# Designing a nanobody against an integrase arm-type DNA-binding domain

The surface our nanobody covers combines a largely hydrophobic helical face, charged at one end, with neighbouring strands and a loop. It belongs to an integrase arm-type DNA-binding domain-containing protein from Pasteurellaceae. Every structure and binding effect here is predicted by computation, not measured.

Target: MAVTVKPLSVTECNNAKPKEKEYSLSDGLGLFLLVRATGVKIWRFQYYKPFTKKRTLISLGAFPSVSLKEAREIRDLYRSIALYWQKMSIR

Starting nanobody: EVQLVESGGGVVQPGGSLRLSCVASRIDDSIDIMAWYRQTPGNQRDWLATIFFSGNAVYADSVKGRFTVSRDNAKNTVYLQMNSLRPEDTALYYCRDLEDDYWGQGTLVTVSS

A model of the two together, with the target as the first chain:
């Protein structure tokens, strides 16, 4: 189920402050920024594997080493590939 | 369950090239999503590129045009071709299985005259 959220801004990513417990800021379509209690900010992407349909969560890398733009590029490319793989029935 | 072995690191002059390899083994299947990172002392690992099973890749802006990632699925191997190397590319280079969050041991690249 897709959740419609307002996309993040770079300013929001930069200004996110650590809390006692880690929390997430969503960019939509499975991409979110995990803010750890330590202050480390990590891009996470949730998707379903093309063949098993298993719900999978991966870490793309830390913000700002991976920019918002770059994180979106990874998400968007995966989503287009997953559609292609489903159509081709590749393992 | 994934074992990753990086190789191909070494010393190269500025402007030179190196090709890194990452050989992976997996008990059940080929690796779907792999990434390259590098690390300098005292810093976090910097993302360089991600490659999907299909061969499609996304690159960090800092390396676009100089680095190319590719894969040979028959050999379960991912490559990082590094061209036009600069002293700031000196780092320990890692491959990573993004699905199982597994890291290799790293291979050292030194760009120095």
């Amino acid at each position: 189920m897709a959740v419609t959220v307002k996309p993040l801004s770079v300013t929001e990513c930069n200004n996110a402050k650590p809390k006692e417990k880690e929390y997430s800021l969503s960019d939509g379509l499975g991409l979110f920024l995990l803010v750890r209690a330590t202050g480390v900010k990590i891009w996470r992407f949730q998707y379903y594997k093309p063949f098993t349909k298993k719900r999978t969560l991966i870490s793309l890398g830390a913000f700002p080493s991976v920019s918002l733009k770059e994180a979106r590029e990874i998400r968007d490319l995966y989503r287009s590939i997953a559609l292609y793989w489903q159509k081709m029935s590749i393992r | 369950e994934v074992q990753l072995v990086e190789s191909g690191g070494g010393v190269v002059q500025p402007g030179g090239s190196l090709r890194l390899s990452c050989v992976a083994s997996r008990i059940d299947d080929s690796i779907d999503i792999m990434a390259w990172y590098r690390q300098t002392p005292g810093n976090q690992r910097d993302w360089l590129a991600t490659i999907f099973f299909s061969g499609n890749a996304v690159y960090a802006d800092s390396v676009k045009g100089r680095f190319t990632v590719s894969r040979d699925n028959a050999k379960n191997t991912v490559y990082l071709q590094m061209n036009s190397l600069r002293p700031e590319d000196t780092a320990l280079y890692y491959c990573r299985d993004l699905e199982d969050d597994y890291w290799g041991q790293g291979t050292l690249v030194t760009v120095s005259s």

Numbering runs sequentially along each chain, not by an antibody scheme. Mutations are always in the binder, and each design is compared with the template, the best sequence so far.

## S to V at position 54

In CDR2, S54 rests against target I81. What happens with S to V here?

Prediction: The complex is destabilized. No reliable binding pose emerges, perhaps because a branched side chain crowds this spot.

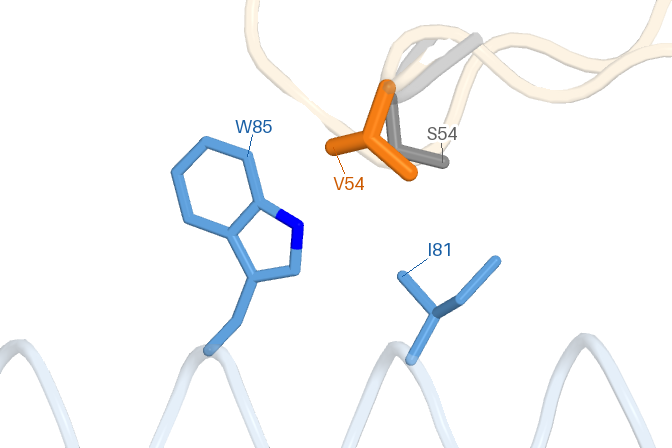
S to V at position 54 near target I81 and W85, with the old side chain gray, the new orange and the target blue. Throughout, dashed lines are the polar contacts of just the one model drawn; a bond that most other predictions lack is treated as absent in the text.

## N to L at position 56

CDR2's N56 lies on target L77 and I81. How does N to L fare?

Prediction: Stability is essentially unchanged. Leucine keeps both partners; binder E99 gains target I58, while binder R96 loses its hydrogen bond. Extra hydrophobicity apparently buys little.

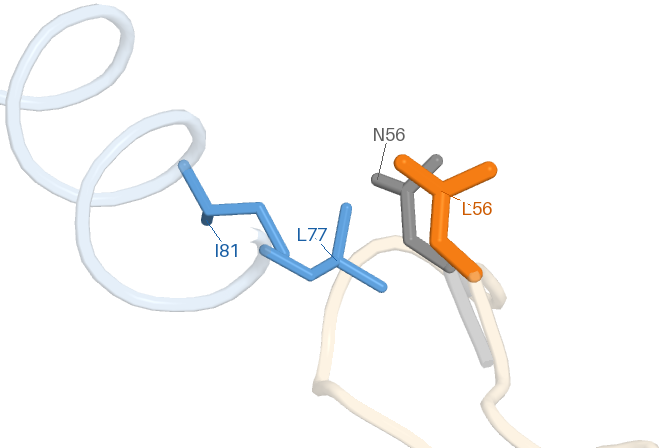
N to L at position 56, beside target L77 and I81.

## R to Q at position 96

In CDR3, R96 hydrogen-bonds to the backbone of target S59. What does R to Q do?

Prediction: The complex is about as stable as before. Glutamine makes no lasting target contact, so that bond seems dispensable.

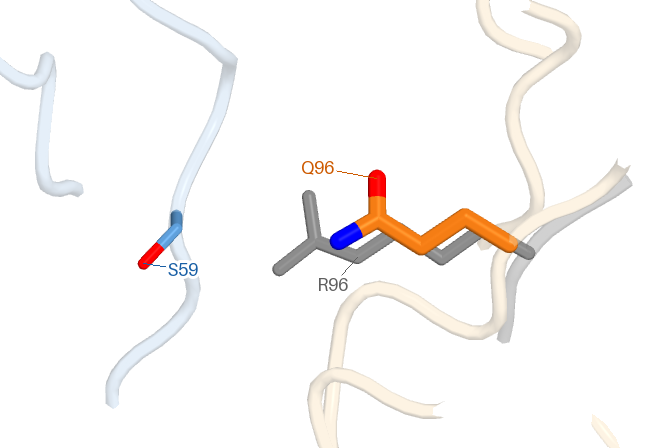
R to Q at position 96, with target S59.

## N to F at position 56, E to L at position 99

N56 touches target L77 and I81; CDR3's E99 hydrogen-bonds to target Y47 and forms a salt bridge with K49. What if N to F and E to L come together?

Prediction: The pair strongly destabilizes the complex, leaving its pose uncertain. Either the bulky ring or the lost charge could be responsible.

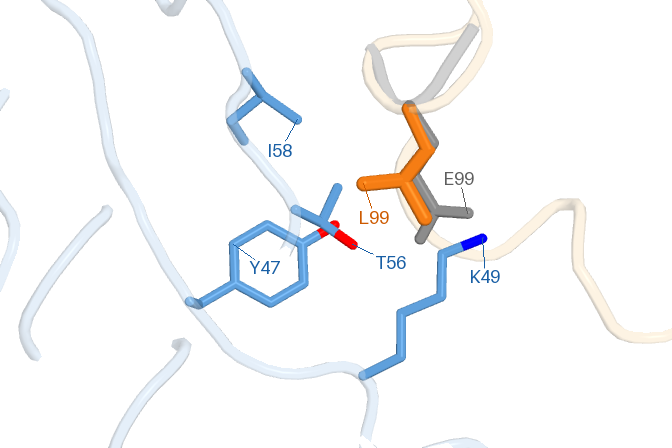
E to L at position 99, overlaid on the earlier pose, with target Y47, K49, T56 and I58.

## I to T at position 31, Y to S at position 59

CDR1's I31 has no steady target contact, and CDR2's Y59 grazes target E70 and E73. What follows from I to T with Y to S?

Prediction: Together they stabilize the complex and become the template. Neither new residue holds the target, but salt bridges appear from binder D32 to target K49 and binder D61 to target K69. The benefit may be indirect, and neither mutation can be credited alone.

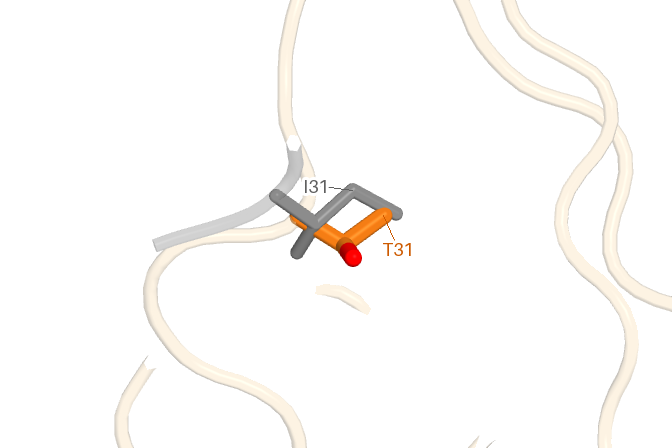
I to T at position 31, with no target residue near enough to draw.

## D to L at position 32

CDR1's D32 now pairs with target K49. How does D to L compare?

Prediction: The complex loses stability. Leucine reaches target W85, but the salt bridge goes, as do hydrogen bonds to target S65 and binder V58's contact with target L77. The new packing probably cannot compensate.

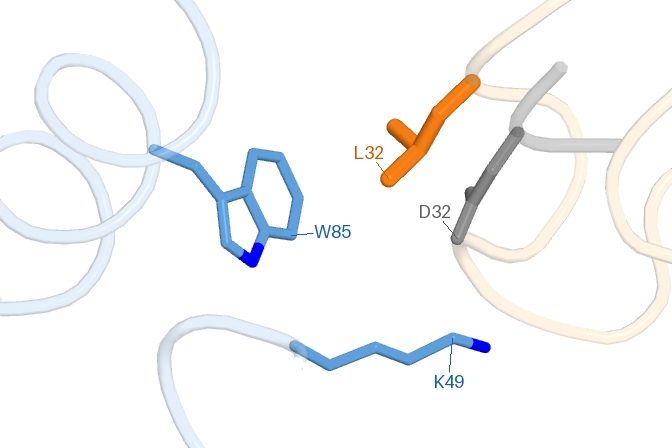
D to L at position 32, with target K49 and W85.

## F to T at position 52

CDR2's F52 sits against target L77, Y78 and I81. What comes of F to T?

Prediction: This destabilizes the complex. Threonine keeps L77 and I81 but misses Y78, and framework W47 loses its hold on target S65 and V66. Threonine is probably too small to replace the ring.

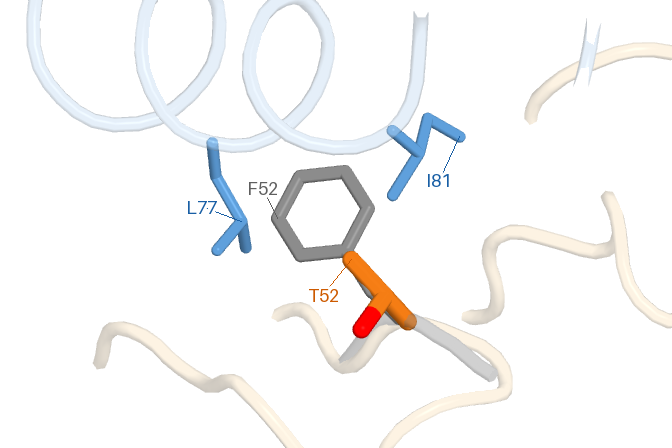
F to T at position 52, the old binder overlaid on the new pose, with target L77 and I81.

## D to L at position 32, F to L at position 52

D32 pairs with target K49, and F52 covers L77, Y78 and I81. What about D to L plus F to L?

Prediction: Stability falls sharply, and no dependable pose is found. The loss exceeds that from position 32 alone, suggesting that removing the ring adds to it.

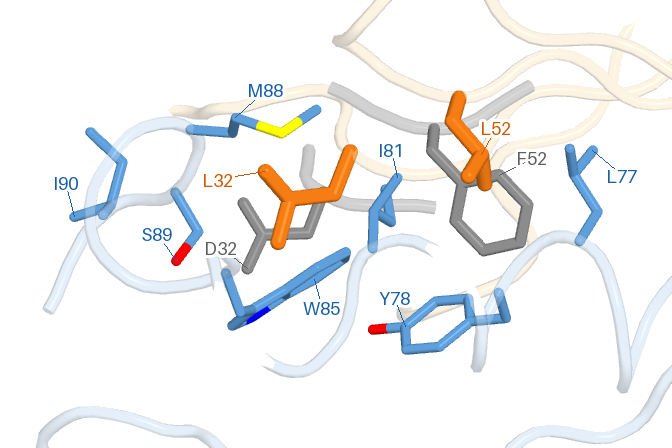
D to L at position 32 and F to L at 52, with target residues including L77, Y78, I81 and W85.

## F to V at position 52

Consider again the ring on target L77, Y78 and I81. How does F to V do?

Prediction: The complex is destabilized. Valine also misses Y78, and although binder E99 gains a hydrogen bond there, D32 loses its salt bridge. Hydrophobicity alone seems insufficient.

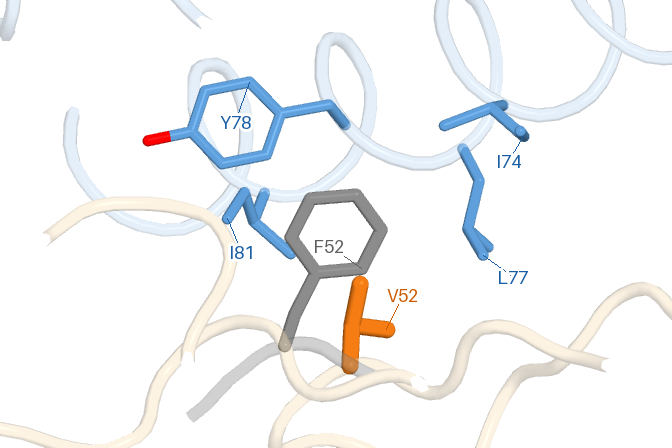
F to V at position 52, with target I74, L77, Y78 and I81.

## R to T at position 96

R96 still bonds to target S59's backbone. What would R to T do?

Prediction: It greatly destabilizes the complex, and the pose becomes unreliable. Since glutamine was tolerated without that bond, threonine's short, branched shape is the likelier cause.

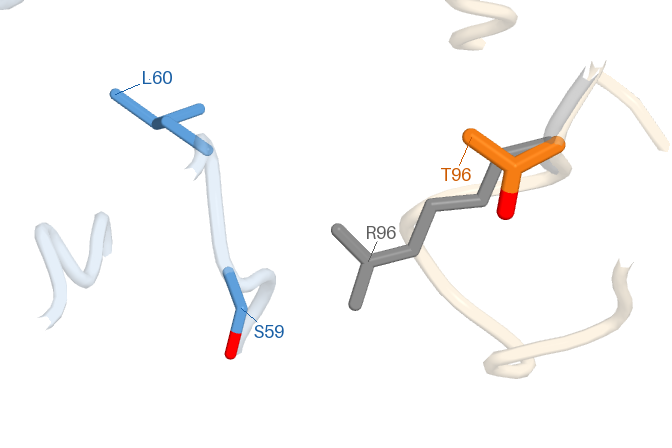
R to T at position 96, overlaid on the earlier pose, with target S59 and L60.

## F to M at position 52

How does F to M affect a position that contacts target L77, Y78 and I81?

Prediction: The complex is much less stable, with no trustworthy pose. A flexible chain may be a poor substitute for a flat, rigid ring.

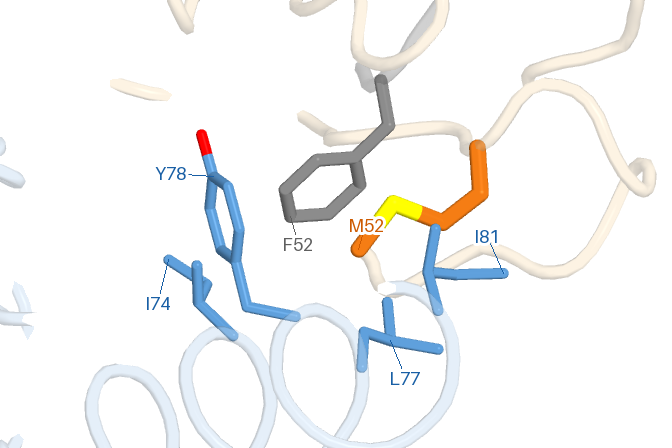
F to M at position 52, with target I74, L77, Y78 and I81.

## N to I at position 56

N56 remains on target L77 and I81. What do you expect from N to I?

Prediction: Destabilization is severe, and the binder finds no clear placement. Its isomer leucine was tolerated, so branching next to the backbone may be the problem.

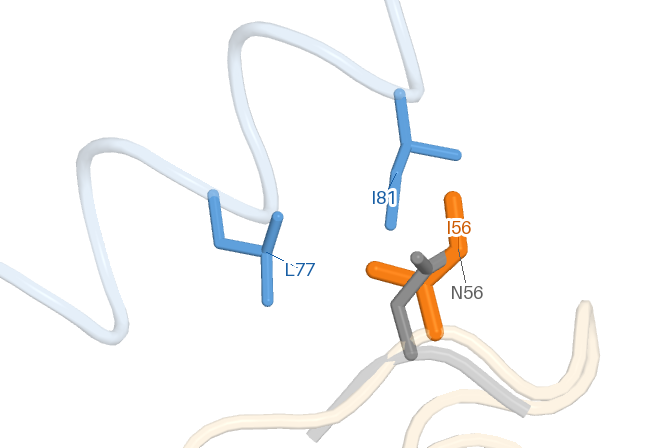
N to I at position 56, beside target L77 and I81.

## F to W at position 52, A to M at position 57

F52 meets target L77, Y78 and I81, while CDR2's A57 only brushes L77. What happens with F to W and A to M?

Prediction: The complex is strongly destabilized and its geometry uncertain. Both residues grow, so crowding is plausible, but their effects cannot be separated.

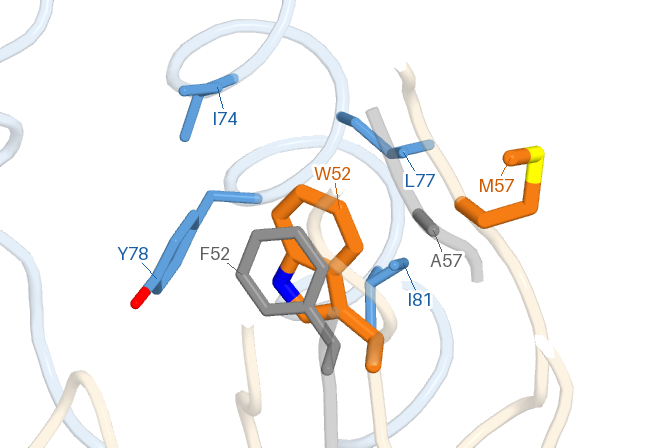
F to W at position 52 and A to M at 57, with target I74, L77, Y78 and I81.

## R to H at position 96, E to I at position 99

R96 bonds to target S59, and E99 to target Y47 and K49. How do R to H and E to I fare together?

Prediction: They destabilize the complex. Histidine makes no steady contact, and isoleucine merely leans on Y47. The lost polar bonds at position 99 may matter, though that mutation is not tested alone.

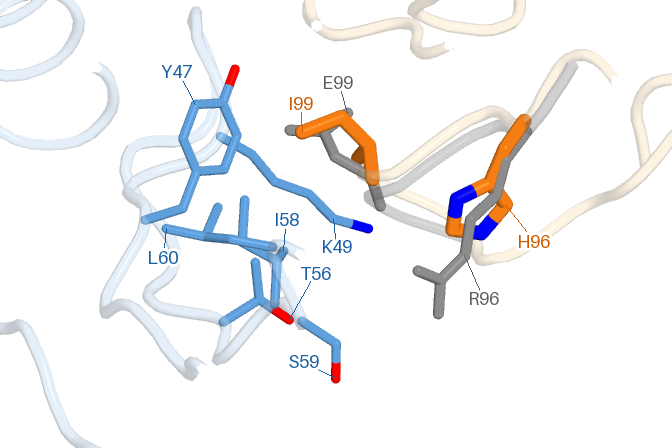
R to H at position 96 and E to I at 99, with target residues including Y47, K49 and S59.

## L to Y at position 98

CDR3's L98 rests on target I58. What does L to Y bring?

Prediction: The complex becomes less stable. Tyrosine reaches target L60 as well as I58, but binder D32 loses target K49. The larger ring may shift the neighbouring loops.

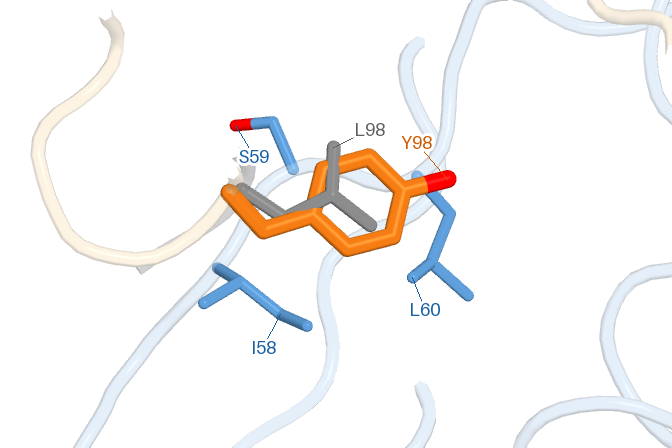
L to Y at position 98, with target I58, S59 and L60.

## F to Y at position 52

F to Y adds a hydroxyl to the ring against target L77, Y78 and I81. What follows?

Prediction: Stability drops steeply, with no convincing pose. This hydrophobic patch may offer the hydroxyl neither room nor a partner.

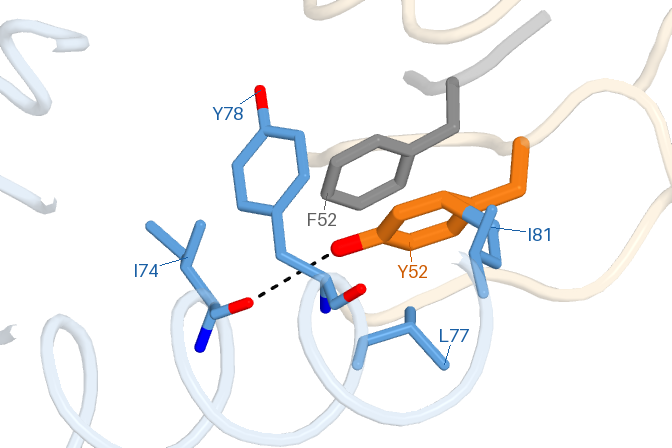
F to Y at position 52, with target I74, L77, Y78 and I81.

## I to V at position 33

CDR1's I33 presses on target Y47. What is the effect of I to V?

Prediction: It stabilizes the complex and joins the template. Valine only skims target Y47 and I58, while binder S54 gains target I81 and binder E99 gains T56. Less bulk may let the neighbours settle closer.

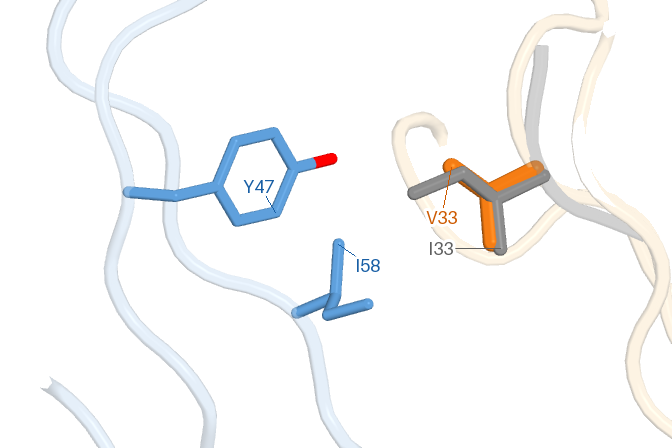
I to V at position 33, with target Y47 and I58.

## S to D at position 30

In this template, CDR1's S30 hydrogen-bonds to target K49. How does S to D compare?

Prediction: Stability hardly moves. Aspartate makes no steady contact, perhaps because binder D32 and E99 already serve that lysine.

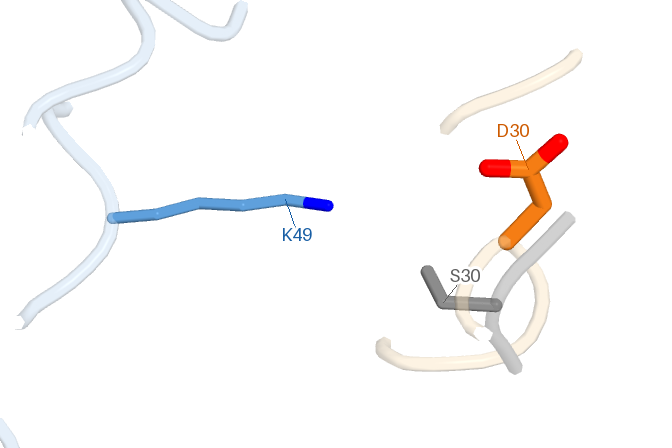
S to D at position 30, with target K49.

## N to Q at position 56

N56 still contacts target L77 and I81. What about N to Q?

Prediction: The complex is stabilized, and this becomes the template. The partners are unchanged, so contacts do not explain the gain; a longer, flexible chain may simply fit better.

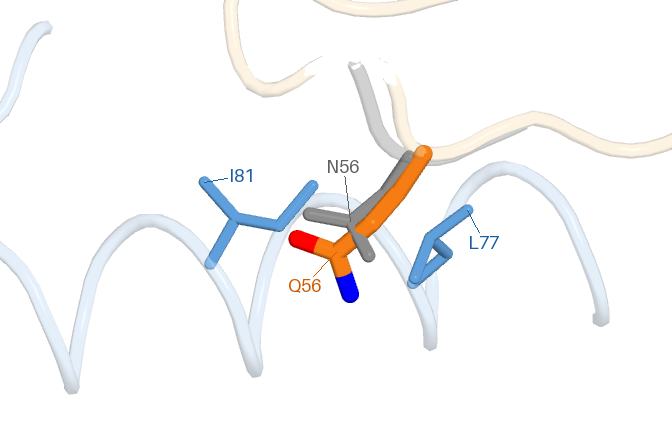
N to Q at position 56, beside target L77 and I81.

## What this target wants

The best design combines I to T at position 31, I to V at 33, N to Q at 56 and Y to S at 59. It is predicted to form a far more stable complex than the start, with a confidently modelled interface.

Final nanobody: EVQLVESGGGVVQPGGSLRLSCVASRIDDSTDVMAWYRQTPGNQRDWLATIFFSGQAVSADSVKGRFTVSRDNAKNTVYLQMNSLRPEDTALYYCRDLEDDYWGQGTLVTVSS

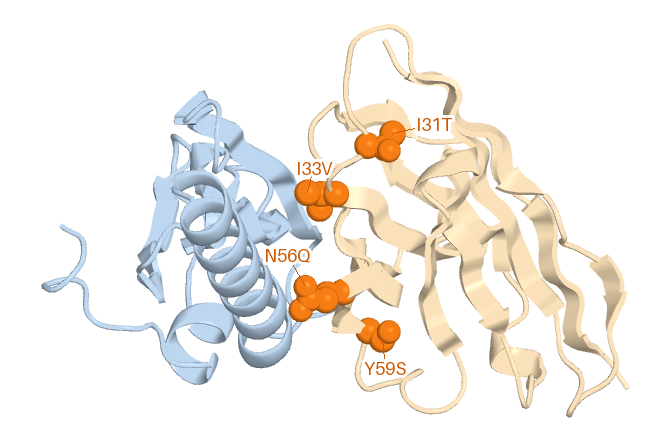
The final complex, target pale blue and binder pale orange, with changed side chains as orange spheres.

On the helical face, the predictions favor phenylalanine at position 52 against target L77, Y78 and I81, flanked by small S54 and flexible Q56. Binder W47, F53 and V58 extend the hydrophobic cover, while D61 pairs with target K69, though these positions were never varied.

Near the strands, they favor acidic residues at 32 and probably 99 for target K49, with valine at 33 and leucine at 98. Position 96 accepts arginine or glutamine.

They disfavor every replacement tried for F52, branching next to the backbone at 54, 56 or 96, and trading the salt bridges to target K49 for hydrophobic contact.